# Nanobody variants against an archaeal UspA domain-containing protein

Target, an archaeal UspA domain-containing protein: MPEIKKILVALDGSAQSFKSLQEAIYLARQCGATITGLCVLPLYTISLGKFTTSLRNQSMKEAKKFMAKAKVLSAQNGIVFNEKIVVSNHTSKISEYASDKKFDLIVMGSRGMNPLKELFLGSVANYTVHKSAIPVLVVK

Starting nanobody, numbered sequentially along the chain: QVQLQESGGGLVQAGGSLRLSCAVSGITDDILVFYWYRQAPGKQRELVAIINMLGISAYADSAKGRFTISRDNTKNTVYLQMDNLKPEDTAVYYCNAWAGGRSYWGQGTQVTVSS

Modelled complex:
Amino acid sequence: MPEIKKILVALDGSAQSFKSLQEAIYLARQCGATITGLCVLPLYTISLGKFTTSLRNQSMKEAKKFMAKAKVLSAQNGIVFNEKIVVSNHTSKISEYASDKKFDLIVMGSRGMNPLKELFLGSVANYTVHKSAIPVLVVK
Amino acid sequence: QVQLQESGGGLVQAGGSLRLSCAVSGITDDILVFYWYRQAPGKQRELVAIINMLGISAYADSAKGRFTISRDNTKNTVYLQMDNLKPEDTAVYYCNAWAGGRSYWGQGTQVTVSS
Repeated sequence: MPEIKKILVALDGSAQSFKSLQEAIYLARQCGATITGLCVLPLYTISLGKFTTSLRNQSMKEAKKFMAKAKVLSAQNGIVFNEKIVVSNHTSKISEYASDKKFDLIVMGSRGMNPLKELFLGSVANYTVHKSAIPVLVVK
Repeated sequence: QVQLQESGGGLVQAGGSLRLSCAVSGITDDILVFYWYRQAPGKQRELVAIINMLGISAYADSAKGRFTISRDNTKNTVYLQMDNLKPEDTAVYYCNAWAGGRSYWGQGTQVTVSS
């Protein structure tokens, strides 16, 4: 098993995703690793005309805000944090990005923005666990 | 099987209010985007409002200031609060959910605004 030096954290701005970031920071300290935060924003089915331009711009602005918070939190714990914001409607984007960029570990919450307490895993987490060639840590 | 159940439509006098709901069941993917569309007789279906997973929303010009879209992720439900209704708002209203690379449509709910 290679050393853990590059950790990918899936972030969507939810409290659950920030819980996963805190665990990733702890592990990064133990391993001497860096963190990349990955936020996947939706690609809208409507063309990017007037109706969706402000939606897209506000969504990017909100994503940059919570990524800045993640960077500050990481830095306060001595961890280098790189932000990455991508646009995709595919649940595979997290595992694809991690593989393409040669990450050693994926850290993510068990749920995204839908925190139903009866569900075992959200669909993105479930897909990532099943399809990733890279170890996945799911934080509850 | 994924099902979208719209409710809250009906007959209302001009100046009145209605709240539409659309509950999604049978879905395991996070719903990235909810849409409300409407279609008046003899017209093309038109977008009314959008709300994404971050709670950021946008509106067609005809809806701005009168309609409010919101979502409750714990219930996989989207709402459309429609205030100060006008006869030109008369249409069948459809919800749409985008999740897991797929688009899902409701059956629609009739909104009729009398003068």

All structures and binding outcomes described here are computed predictions, not measurements.

## CDR1 and CDR2 near target Pro42 and Leu55

The nanobody changes L32P and I50V together leave predicted binding about the same. In CDR1, Pro32 only grazes target Pro42, against which Leu32 rests, while Val50 in CDR2 keeps the contact with target Leu55. Framework contacts with target Met113, Asn114 and Pro115 also disappear, suggesting that they contribute little. The starting design remains the incumbent.

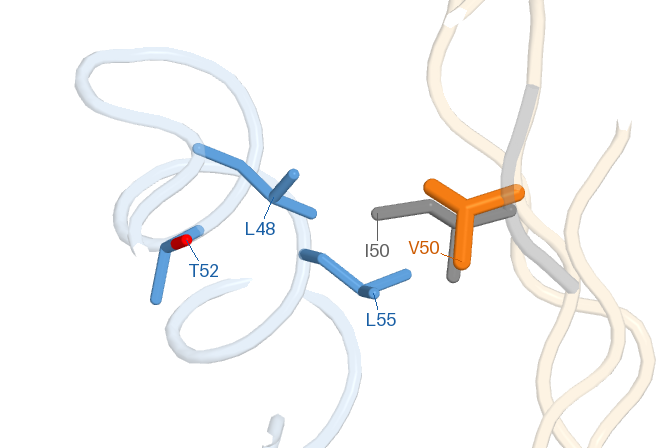
I50V beside target Leu48, Thr52 and Leu55, with the old side chain in gray, the new in orange and target residues in blue. In every panel, a dashed line is a polar contact in that particular model; the discussion ignores those that don't recur across predictions.

The M53F variant is predicted to bind much more tightly and becomes the incumbent. Met53 in CDR2 lies against target Leu41, whereas Phe53 also reaches Asp12 and Pro42. The broad, rigid ring probably covers this largely nonpolar patch better than a flexible methionine.

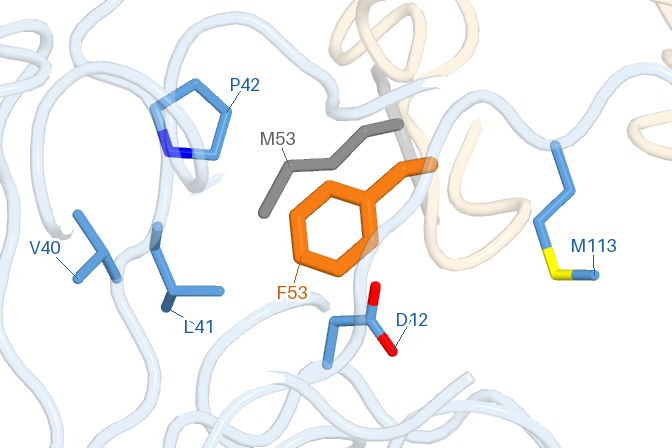
M53F among target Asp12, Val40, Leu41, Pro42 and Met113.

With N52S and F53P, the nanobody is far less likely to bind, by the model. The incumbent's Asn52 hydrogen-bonds to target Tyr44 and Ser59, but the variant cannot be placed reliably, so its contacts are unknown. Losing the ring, shortening the polar side chain or constraining the loop with proline could each contribute. Neither change is kept.

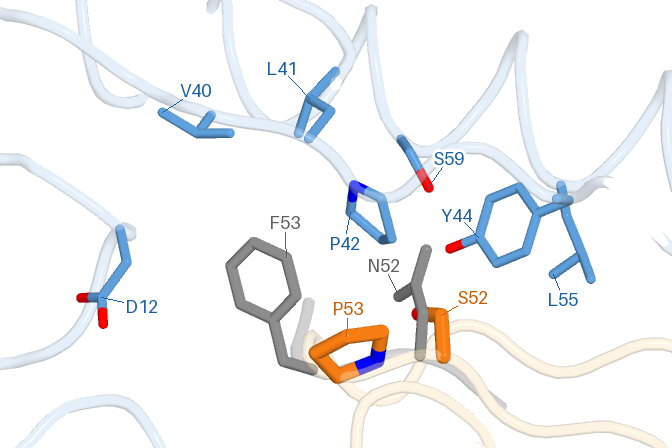
N52S and F53P with target Asp12, Leu41, Pro42, Tyr44 and Ser59.

## Binder position 56 and the surrounding loops

I56T is expected to hurt and is discarded. Ile56 in CDR2 lies along a target helix, touching Leu55, Gln58 and Glu62; threonine no longer reaches Glu62. The smaller, more polar side chain probably buries less of the helix surface.

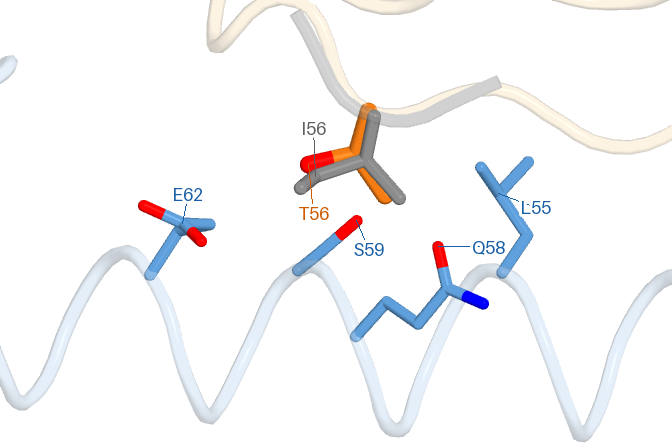
I56T beside target Leu55, Gln58, Ser59 and Glu62.

Combining I56N with G101E gives a variant predicted to bind more weakly, so the incumbent stays. Asn56 retains only target Gln58, consistent with a preference for a nonpolar side chain here. In CDR3, where Gly101 skims target Asn89, Glu101 meets target His90 and hydrogen-bonds to the Thr91 backbone. The effects of the two changes cannot be separated.

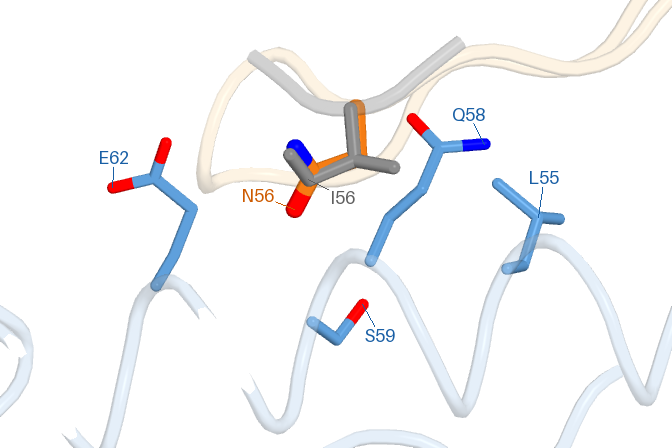
I56N beside target Leu55, Gln58, Ser59 and Glu62.

The CDR1 pair T28Y and Y35P is predicted to bind worse and is dropped. Tyr28 settles against target Leu116 and Phe120, where Thr28 makes only glancing contacts, but Pro35 loses the contact of Tyr35 with target Ile46. Binder Val33 and Ile56 also lose packing, which may mean that proline distorts the backbone supporting them.

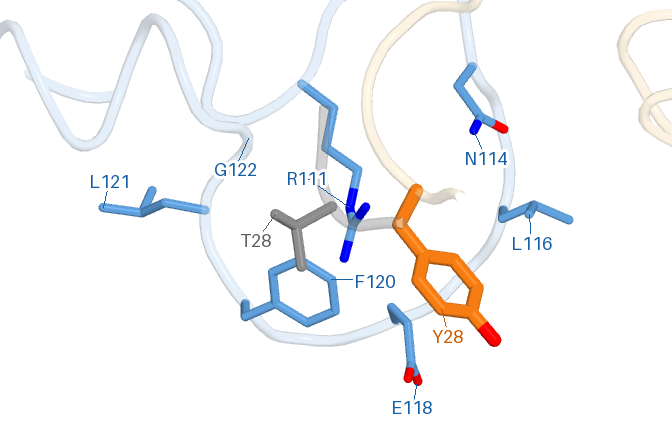
T28Y near target Arg111, Leu116, Phe120 and Gly122.

V33W with I56Y makes binding far less likely, by the model, and neither is retained. In the incumbent, Val33 of CDR1 sits against target Pro42 and Tyr44, and Ile56 against the helix. No dependable arrangement emerges for the variant. One or both aromatic side chains may be too large for these sites.

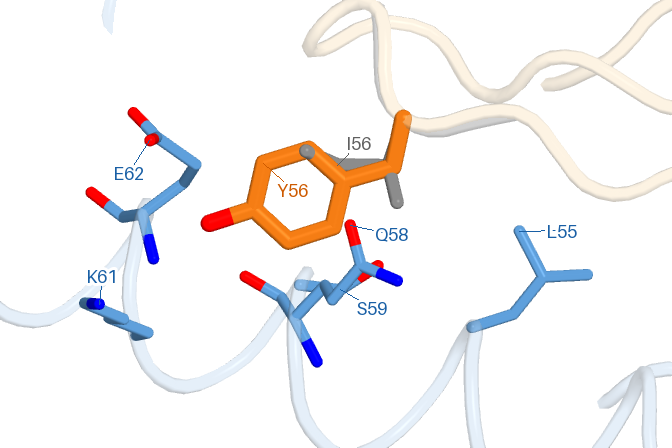
I56Y, with the variant superimposed on the earlier design's pose, near target Leu55, Gln58, Ser59, Lys61 and Glu62.

## Around target Asp12 and Asn89

F53T alone is predicted to bind much more weakly, and Phe53 stays. Threonine gives up the packing against target Asp12, Leu41 and Pro42, leaving only a faint contact with Met113. Together with the methionine comparison, this suggests that the site rewards a large hydrophobic surface.

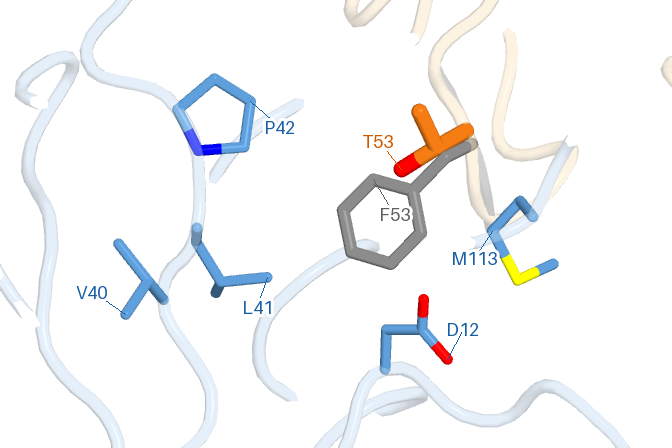
F53T among target Asp12, Val40, Leu41, Pro42 and Met113.

The variant carrying D30Q and W98Q is predicted to bind better and becomes the incumbent. Asp30 in CDR1 forms a salt bridge with target Arg111 but sits near the like charge of target Asp12. Neutral Gln30 still touches Arg111 and hydrogen-bonds to Asp12, plausibly relieving repulsion.

In CDR3, Trp98 simply rests on target Asn89, whereas Gln98 hydrogen-bonds to it and to the target's Leu43 backbone, and touches Thr45. Binder Asp29 and Tyr35 also gain hydrogen bonds, to target Val124 and Thr45 respectively. Either change, or both, could account for the gain.

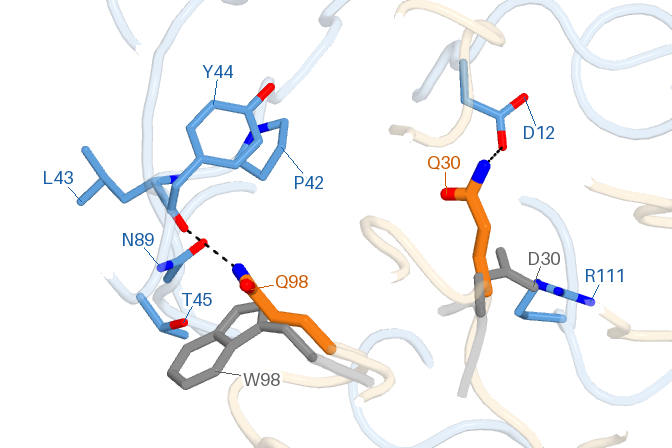
D30Q and W98Q with target Asp12, Leu43, Thr45, Asn89 and Arg111.

## The target's Pro42–Ile46 loop and its neighbors

N52D together with L54F is expected to hurt greatly, and the pair is discarded. Asp52 keeps the hydrogen bond to target Ser59 but loses that to Tyr44. Leu54 touches target Ser59 and Glu62, and Phe54 extends to Leu41, Ala63 and Phe66 as well, so wider contact does not ensure a better prediction. A partly buried negative charge at 52 or crowding at 54 may be responsible.

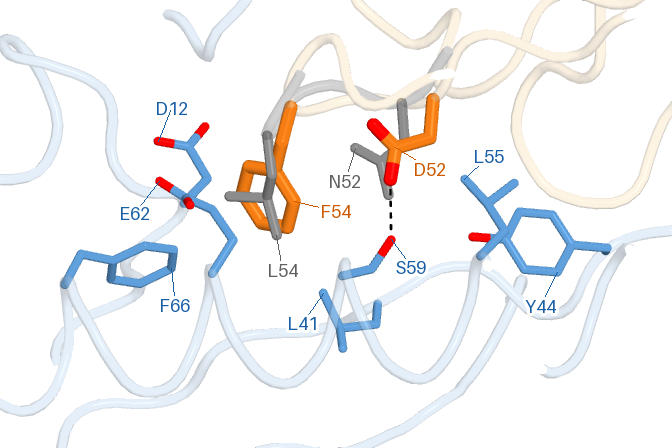
N52D and L54F with target Leu41, Tyr44, Ser59, Glu62 and Phe66.

With Y35T and G101A, the nanobody is predicted to bind more weakly, leaving the incumbent in place. Tyr35 hydrogen-bonds to the side chain and backbone of target Thr45, while the shorter Thr35 instead touches Ile46. Binder Val33 also loses its packing against target Pro42. Ala101, like glycine, hardly engages the target, making position 35 the likelier cause, although it is not tested alone.

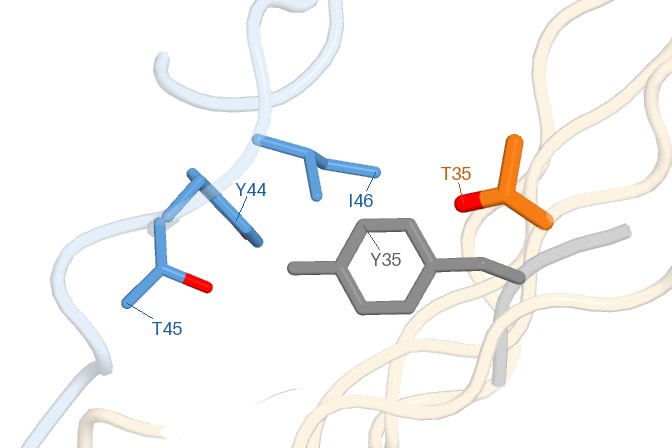
Y35T beside target Tyr44, Thr45 and Ile46.

L32R and G101F are jointly expected to help, and both pass into the incumbent. Arg32 lies against target Pro42 as leucine does, presumably through its aliphatic stem. Phe101 covers target Asn89 and His90, where glycine offers almost no surface. Binder Gln30 exchanges its hydrogen bond to target Asp12 for one to Ser123, and binder Tyr35 loses its bond to the target's Thr45 side chain. The added ring is a plausible source of the gain, but Arg32 may contribute too.

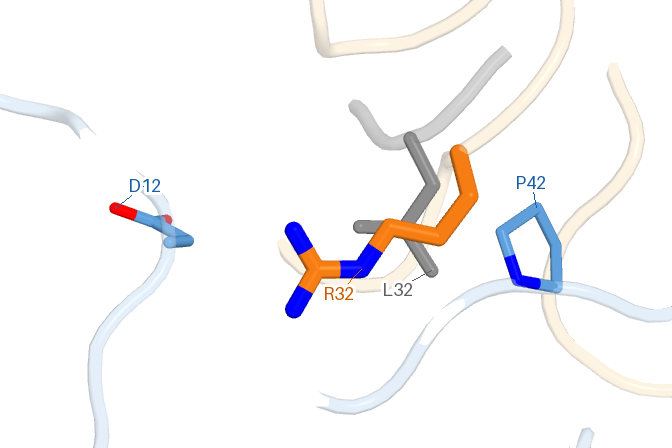
L32R near target Asp12 and Pro42.

## CDR2 along the target's Ser59 helix

The T28Y and N52G variant is predicted to bind worse and is set aside. Tyr28 merely brushes target Asn114, where Thr28 has no stable contact. Gly52 cannot make the side-chain hydrogen bonds to target Tyr44 and Ser59, and binder Asp29 and Gln30 lose contacts along target Gly122–Val124. These losses may outweigh the extra packing that binder Phe53 acquires.

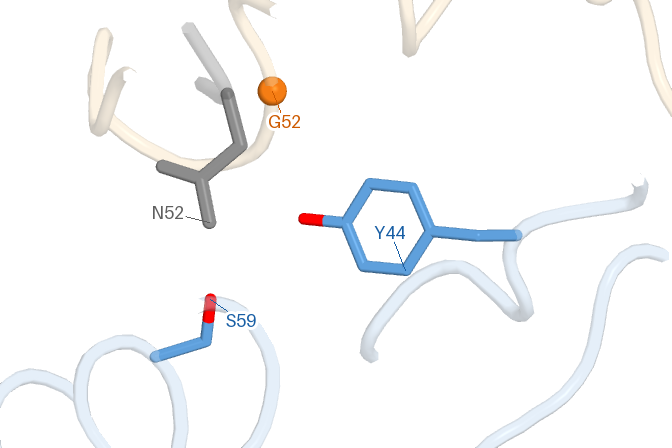
N52G beside target Tyr44 and Ser59.

S57T makes no appreciable difference to predicted binding and is not adopted. Ser57 only skims target Leu55, and Thr57 likewise skims Leu55 and Gln58, so the added methyl group appears to have little to engage.

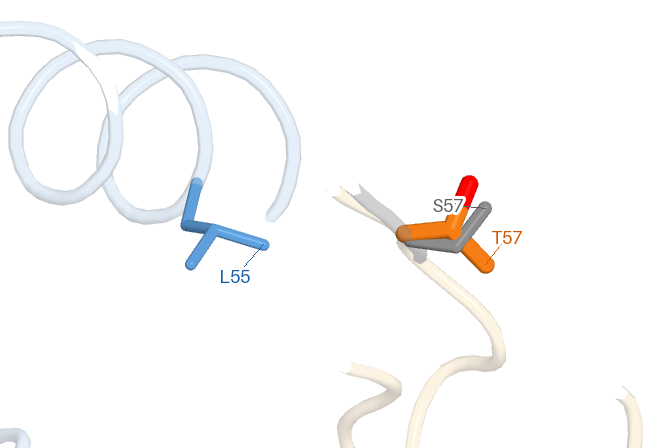
S57T near target Leu55.

A variant with N52Q and Y59F is predicted to bind about as well as the incumbent, which is retained. Binder position 59 scarcely reaches target Phe51 with either ring. Gln52 keeps the hydrogen bond to target Ser59 but not that to Tyr44. The Tyr44 bond therefore seems dispensable, and its loss alone is unlikely to explain the results with Asp52 or Gly52.

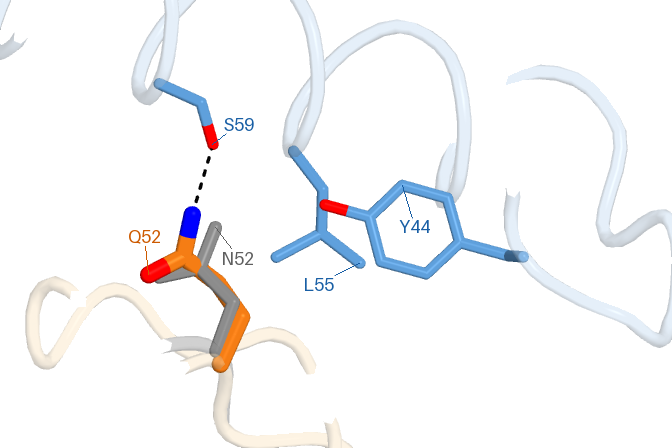
N52Q with target Tyr44, Leu55 and Ser59.

## The interface as a whole

The best design carries D30Q, L32R, M53F, W98Q and G101F. It is predicted to bind much more tightly than the starting nanobody, and its interface is modelled with confidence.

Its sequence: QVQLQESGGGLVQAGGSLRLSCAVSGITDQIRVFYWYRQAPGKQRELVAIINFLGISAYADSAKGRFTISRDNTKNTVYLQMDNLKPEDTAVYYCNAQAGFRSYWGQGTQVTVSS

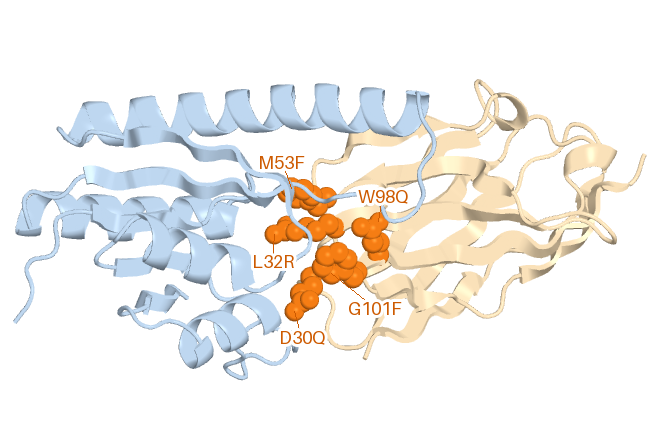
The whole final complex, with the target in pale blue, the binder in pale orange and side chains that differ from the start as orange spheres.

The predictions most clearly favor a large aromatic side chain at binder position 53, against target Asp12, Leu41 and Pro42. Along the target's Leu55–Glu62 stretch, they favor medium-sized aliphatic residues at binder positions 54 and 56, and a neutral amide at 52 that reaches target Ser59. Of these preferences, only those at 53 and 56 are supported by single changes.

Paired changes favor glutamine at binder position 30, which joins Asp29 in hydrogen bonding near target Ser123, and at 98, which bonds to target Leu43 and Thr45. They also favor binder Phe101 against target Asn89 and His90, in combination with Arg32 against target Pro42.

The predictions argue against small polar residues at binder positions 53 and 56. With less certainty, because these changes come in pairs, they disfavor proline at 35 or 53, threonine at 35, glycine, serine or aspartate at 52, and bulky aromatics at 33, 54 or 56.